A minibinder against ribosomal protein uS8

Target, bacterial small ribosomal subunit protein uS8: MAHTDPIADMLTRIRNGAQRKKTSISFPASKLKLDVVRLLKEHGFVSSYEITEQDKKHTVTISLAMDGKRPVINGLDRISKPGQRSYVAVDELKHYRKRNHLTIISTSSGVMSTFQAIQNKTGGELICTIW

Starting binder, 81 residues: GLSSDELVEFILSVMKELKIPKVVFDSNDPSKFILKNGDKTMTIRVLKDGLVVAEKDGKTVEEYIDIKDYEGIKELFEKVQ

A model of the two together, with the target as the first chain:
């Protein structure tokens, strides 16, 4: 059976939905996915999201933020993969900053932007970047 | 304040305990969200000290309830309908 990467699957669904200018995009919920979606909303890439429950399964549905008829999201990339985890120490985080990019990192203190991780002086696993 | 993991666990737990099929996040405040069960709704805000407060018609209801007090939150949900 094919190996799964639920974060890569979520990012692909968001990317495809943005390309097709969908009003909403749905995927199975998880704690990490909800943390990513929260950060996307906080940074203006997602306008709203909801969690629905049916038969004890939770689904996340997001609405993309729009600038006119065009999604605010221009692109999304997976950084860390199940077979190739990308851990970055605090003193290396400055090398992953990009203008107009949101880079998301999973740390022992929670999931946050690399900007917040630098402020908190903590390293972690780079998850994805959005621009 | 509450960690993101604690907030997610609270949301999933309150959906289970109150049998709420839908939660909506549409505010700029990440600690504020809407519990929906059909036509019944309650907007709640989770405070840094672990208290829950409801909003009705854009105004805060005065009762403050511990996030671990699911019976209290359930009673509040029924009260604000």
């Amino acid at each position: 059976m094919a190996h799964t990467d639920p974060i890569a699957d979520m990012l692909t669904r968001i990317r495809n939905g943005a390309q097709r200018k969908k009003t909403s995009i749905s995927f199975p919920a998880s704690k990490l996915k909800l943390d990513v979606v929260r950060l996307l909303k906080e940074h203006g890439f997602v306008s709203s999201y909801e969690i629905t429950e049916q038969d004890k399964k939770h689904t996340v549905t997001i609405s993309l933020a729009m600038d006119g008829k065009r999604p605010v999201i221009n692109g999304l990339d997976r950084i860390s993969k199940p077979g190739q985890r990308s851990y970055v120490a605090v003193d290396e985080l400055k090398h992953y900053r990009k203008r107009n990019h949101l880079t998301i990192i999973s740390t022992s203190s929670g999931v946050m932007s690399t900007f917040q991780a630098i402020q908190n002086k903590t390293g972690g696993e780079l998850i994805c970047t959005i621009w | 304040g509450l960690s993101s993991d604690e907030l997610v666990e609270f949301i999933l737990s309150v959906m289970k305990e109150l049998k709420i099929p839908k939660v909506v996040f549409d505010s700029n405040d990440p600690s504020k969200f809407i519990l929906k069960n059909g036509d019944k709704t309650m907007t709640i805000r989770v405070l840094k000290d672990g208290l829950v407060v409801a909003e009705k018609d854009g105004k805060t209801v005065e009762e403050y309830i511990d996030i671990k007090d699911y019976e209290g939150i359930k009673e509040l949900f029924e009260k604000v309908q």

The site combined a target strand, Ser47 to Glu53, with the helix carrying Lys31, Leu34 and Asp35. Binder Pro21, Val23 and Phe25 formed backbone hydrogen bonds along that strand, while the binder's first helix lay against the target helix, Ile51 and His58. All structures and binding outcomes here were computed rather than measured. Each round's substitutions were made in the binder, on the best design so far.

Round 1 tried p.Ser4Asp/p.Lys32Val/p.Ile67Lys. Ser4 had hydrogen-bonded to target Asp35; the others had no lasting contact. By prediction, this variant may well have bound far less tightly than the start. It could not be placed reliably. Repulsion between the two aspartates was one possible cause.

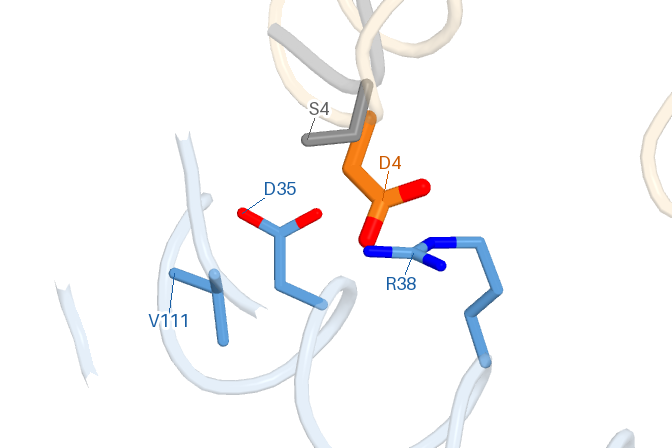
Binder p.Ser4Asp is overlaid on the earlier pose near target Asp35, Arg38 and Val111, with the old side chain gray, the new orange and target residues blue. Here and below, any dashes link polar atoms that lie close in one sampled model; some don't hold up in repeat predictions, and the text doesn't count them.

Round 2 tried p.Met15Glu, where methionine had rested against target Ile51, Thr52 and His58. The modelled interaction was far weaker than the start's. No dependable complex emerged, probably because a charge was costly to bury against Ile51.

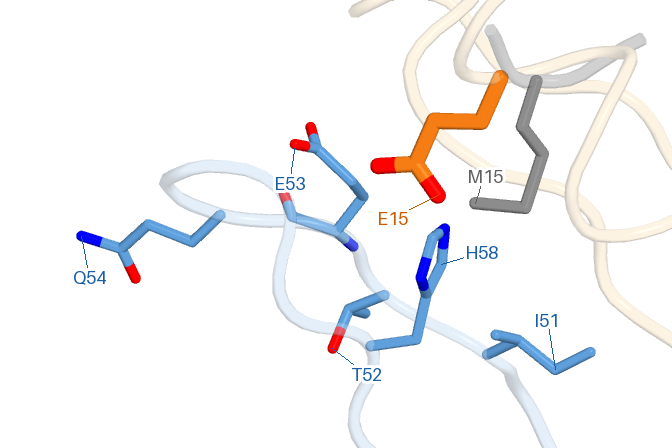
Binder p.Met15Glu is overlaid on the earlier pose near target Ile51, Thr52 and His58.

Round 3 tried p.Ser4Ala/p.Asp26Asn. Ser4 had bonded to target Asp35, and Asp26 had grazed target Lys41, Ser47 and Ser48. The pair was predicted to hinder binding severely. The binder's position became uncertain, perhaps through loss of the serine hydroxyl, though either change could have been responsible.

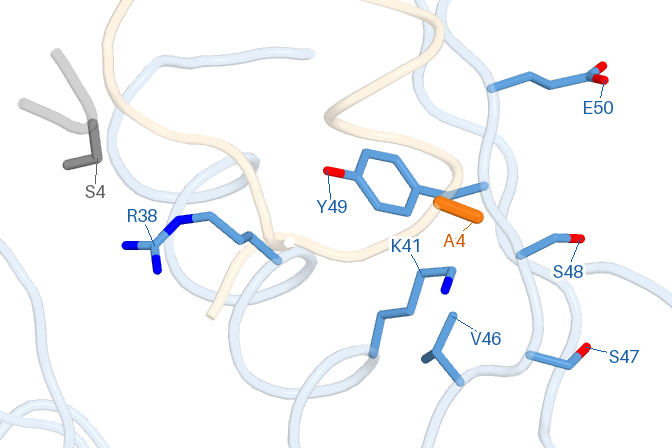
Binder p.Ser4Ala is overlaid on the earlier pose, with target Arg38, Lys41 and Tyr49.

Round 4 tried p.Lys22Asp/p.Asp26Tyr. Lys22 had formed a salt bridge with target Glu50 and touched Thr52, while Asp26 was peripheral. This binder was computed to underperform the start by a wide margin. It found no clear placement; an acid facing Glu50 may have turned attraction into repulsion.

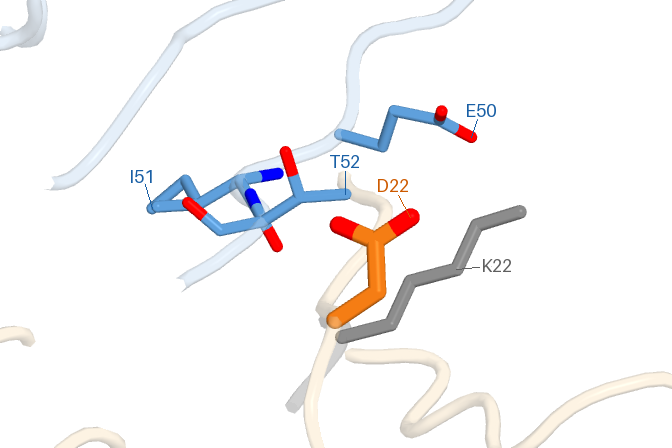
Binder p.Lys22Asp is overlaid on the earlier pose near target Glu50, Ile51 and Thr52.

Round 5 tried p.Ser4Lys/p.Asp26Val, again replacing the partner of target Asp35 and the peripheral aspartate. Set against the start, the variant was a far weaker predicted binder. Its pose was unresolved. Lysine could in principle have paired with Asp35, so charge at position 4 alone did not explain this.

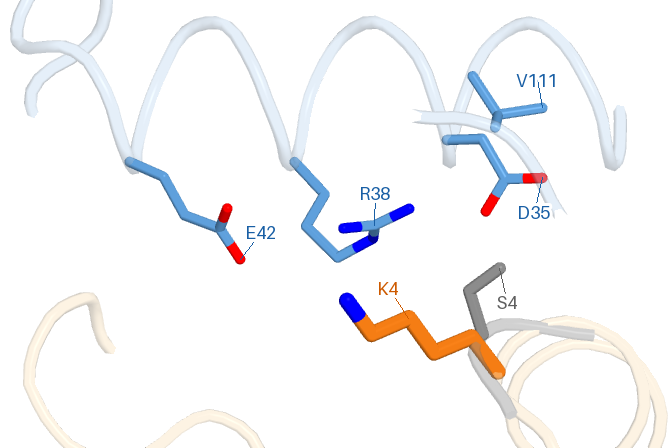
Binder p.Ser4Lys is shown with target Asp35, Arg38 and Glu42.

Round 6 tried p.Phe25Trp/p.Asn28Gln. Phe25 had packed against target Tyr49 and Ile51, and Asn28 had brushed target Lys41. As modelled, this variant may well have bound far less tightly than the start. No trustworthy arrangement appeared, possibly because tryptophan was too bulky beside the paired strands.

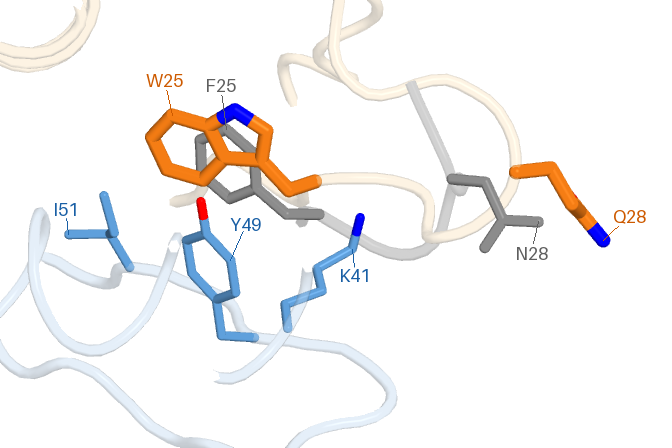
Binder p.Phe25Trp/p.Asn28Gln is shown with target Lys41, Tyr49 and Ile51.

Round 7 tried p.Pro21Ser/p.Phe25Ile, at residues whose backbones had bonded to target Glu53 and Tyr49. The predicted interaction was weaker than the start's. Both bonds survived, and binder Asp26 gained contact with target Ser48, but Ile25 packed against Tyr49 without reaching Ile51. Losing the ring's reach was the likely cost.

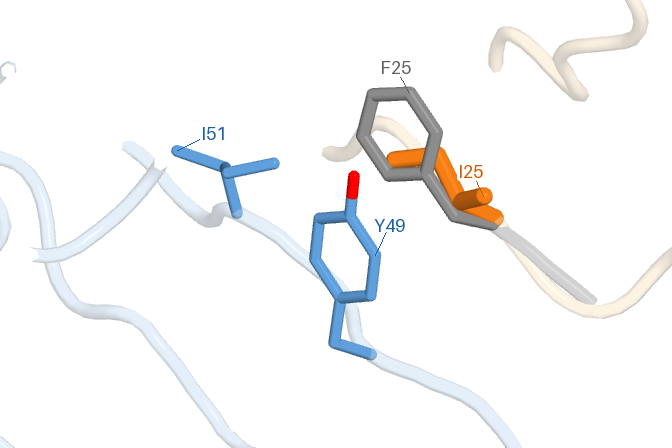
Binder p.Phe25Ile is shown with target Tyr49 and Ile51.

Round 8 tried p.Asp5Thr, where the aspartate had sat close to target Asp35. The substitution was predicted to help binding and was carried forward. Thr5 only skimmed Asp35, so the gain probably came from relieving repulsion between like charges.

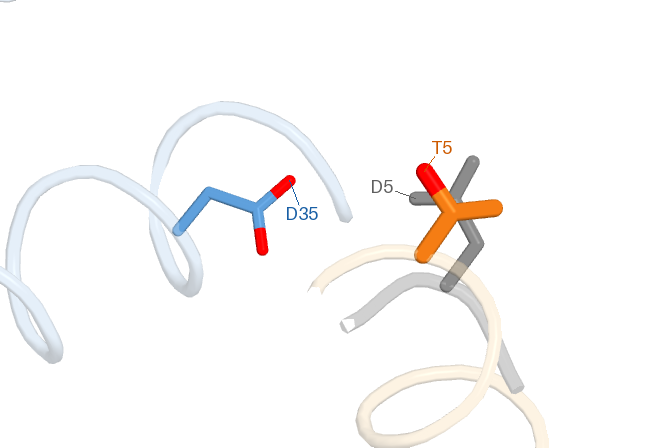
Binder p.Asp5Thr is shown with target Asp35.

Round 9 tried p.Val8Tyr/p.Leu12Gln/p.Lys22Met. On the target, Val8 had touched Lys31 and Leu34, Leu12 had touched His58, and Lys22 had paired with Glu50. This binder was expected to fall far short of the best design so far. Its docking was unreliable. Crowding at position 8, polarity at 12 and the lost salt bridge could each have contributed.

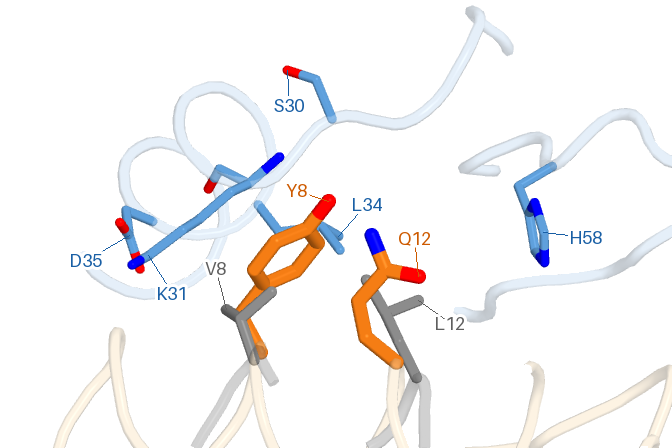
Binder p.Val8Tyr/p.Leu12Gln is shown with target Lys31, Leu34 and His58.

Round 10 tried p.Lys22Val alone, at the lysine contacting target Glu50 and Thr52. Against the best design so far, it was a far weaker predicted binder. No convincing complex formed, suggesting that this version of the binder relied on the salt bridge.

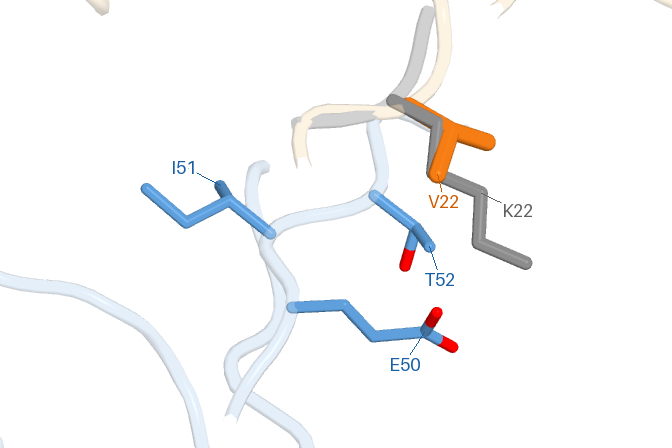
Binder p.Lys22Val is shown with target Glu50, Ile51 and Thr52.

Round 11 tried p.Val8Ile/p.Leu18Phe/p.Lys22Val. Val8 had lain against target Lys31 and Leu34, Leu18 had no persistent contact, and Lys22 had paired with target Glu50. By prediction, the variant may well have bound more tightly than the best design so far, and all three substitutions were kept. Ile8 packed against Leu34, Phe18 made no stable contact, Val22 grazed the target strand, and binder Met15 lost its contact with target Thr52. Since p.Lys22Val alone had fared badly, one or both companions apparently compensated. Isoleucine's extra nonpolar bulk was a candidate, but the contacts did not explain the reversal.

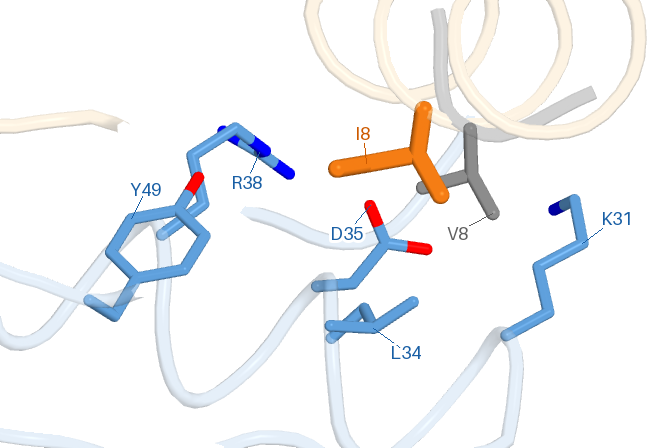
Binder p.Val8Ile is shown with target Lys31, Leu34 and Asp35.

Round 12 tried p.Thr5Tyr/p.Leu47Glu. Thr5 had lightly touched target Lys31, Asp35, Gly110 and Val111; Leu47 had no regular contact. The modelled interaction was stronger than that of the best design so far, and both substitutions were kept. Tyr5 lay against target Gly110 and Met112 and hydrogen-bonded to Asn120. Binder Ile8 and Val22 gained packing with target Asp35 and Glu50, respectively, and Ser4 traded an existing hydrogen bond to target Arg38 for a backbone one. With Glu47 off the interface, tyrosine's reach into a new patch was the likelier cause, though it was not tested alone.

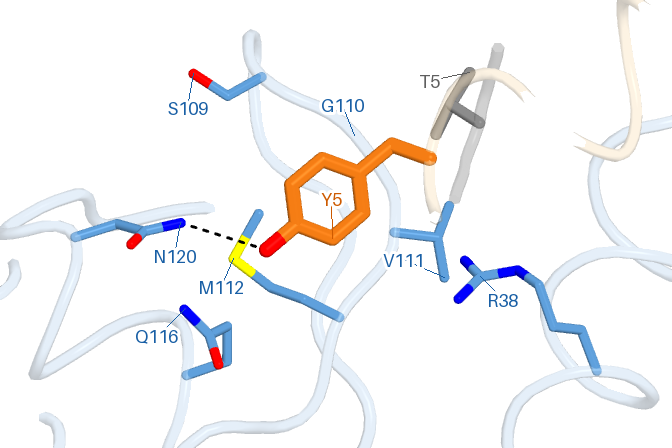
Binder p.Thr5Tyr is shown with target Gly110, Met112 and Asn120.

Round 13 tried p.Tyr5Ser/p.Glu9Lys/p.Val24Met. Tyr5 had held that patch, Glu9 had brushed target Lys31, and Val24 had leaned on target Glu50. The combination was predicted to hinder binding. Lys9 and Met24 kept similar contacts, but Ser5 lost the tyrosine's packing and hydrogen bond, probably the main cost. Binder Ile8 and Val22 also ceased packing against Lys31 and Glu50.

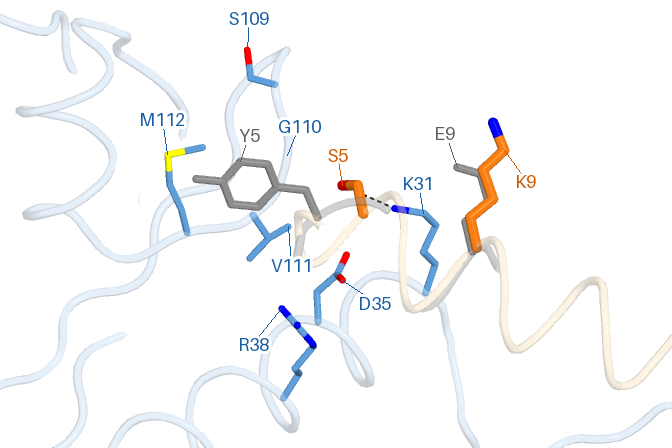
Binder p.Tyr5Ser/p.Glu9Lys is shown with target Lys31, Gly110 and Met112.

Round 14 tried p.Met15Trp/p.Val23Tyr. Met15 had touched target Ile51 and His58, and Val23 had bonded to the Ile51 backbone. This binder was computed to trail the best design so far by a long way. Its placement was doubtful; two large rings may have crowded the strand pairing.

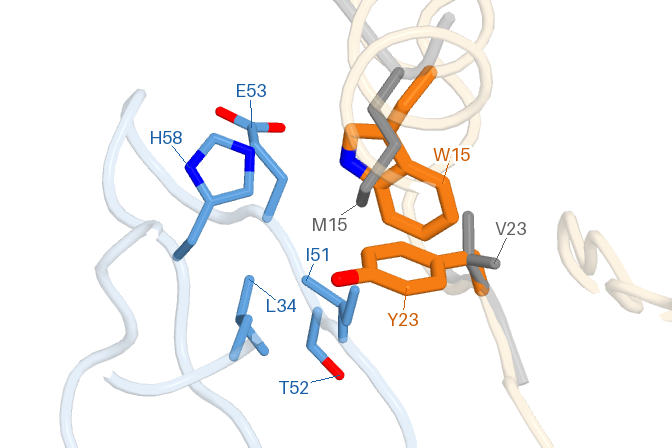
Binder p.Met15Trp/p.Val23Tyr is overlaid on the earlier pose near target Leu34, Ile51 and His58.

Round 15 tried p.Glu9Lys/p.Leu12Val/p.Ile20Pro. Leu12 had packed against target Leu34 and His58, while Glu9 and Ile20 had grazed target Lys31 and Glu53. The variant was a far weaker predicted binder than the best design so far. No firm pose resulted. Valine may have been too short, or proline may have distorted the loop before the binder's pairing strand.

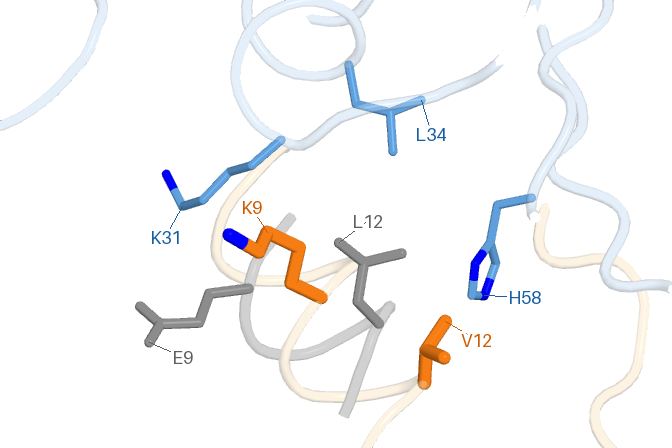
Binder p.Glu9Lys/p.Leu12Val is overlaid on the earlier pose near target Lys31, Leu34 and His58.

Round 16 tried p.Tyr5Met/p.Ile11Ala/p.Phe25Tyr. On the target, Tyr5 had engaged Gly110, Met112 and Asn120, Ile11 had skimmed Ile51, and Phe25 had touched Lys41 and Tyr49. As modelled, the variant may well have bound far less tightly than the best design so far. The complex was too uncertain to interpret. A lost hydrogen bond, a cavity at position 11 or a buried hydroxyl at 25 could have been responsible.

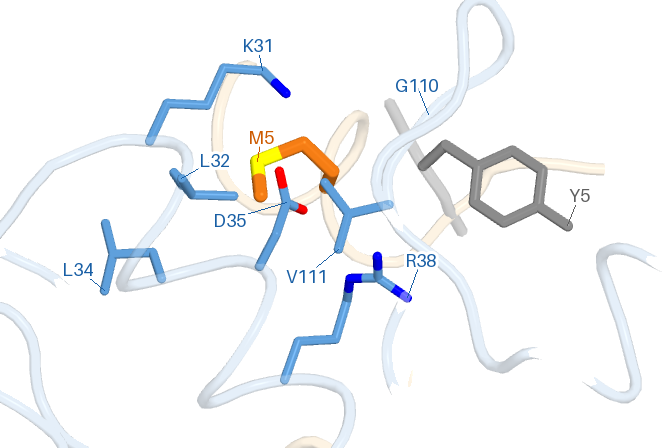
Binder p.Tyr5Met is overlaid on the earlier pose near target Asp35, Gly110 and Val111.

The overall best design came from round 12. It carried p.Asp5Tyr/p.Val8Ile/p.Leu18Phe/p.Lys22Val/p.Leu47Glu and was predicted to bind far better than the start, with a confidently modelled interface.

Final binder: GLSSYELIEFILSVMKEFKIPVVVFDSNDPSKFILKNGDKTMTIRVEKDGLVVAEKDGKTVEEYIDIKDYEGIKELFEKVQ

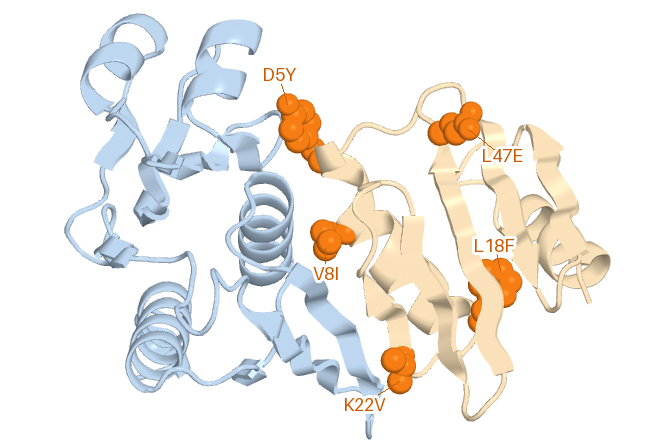
The final complex is shown with the target pale blue, the binder pale orange and side chains differing from the start as orange spheres.

The predictions favored a binder that paired its backbone with target Tyr49, Ile51 and Glu53 and laid a nonpolar helix face alongside. Medium-sized Ile8, Leu12 and Met15 covered target Leu34, Ile51 and His58. At binder position 5 they favored removing the acid near target Asp35, and the best design had a tyrosine reaching target Gly110, Met112 and Asn120. Position 22 needed its lysine facing target Glu50 until valine arrived together with Ile8 and Phe18. The predictions disfavored an acid at position 15 and every variant replacing Ser4, Leu12 or Phe25 or putting large rings at 8, 15 or 23, although only the acid was tested alone.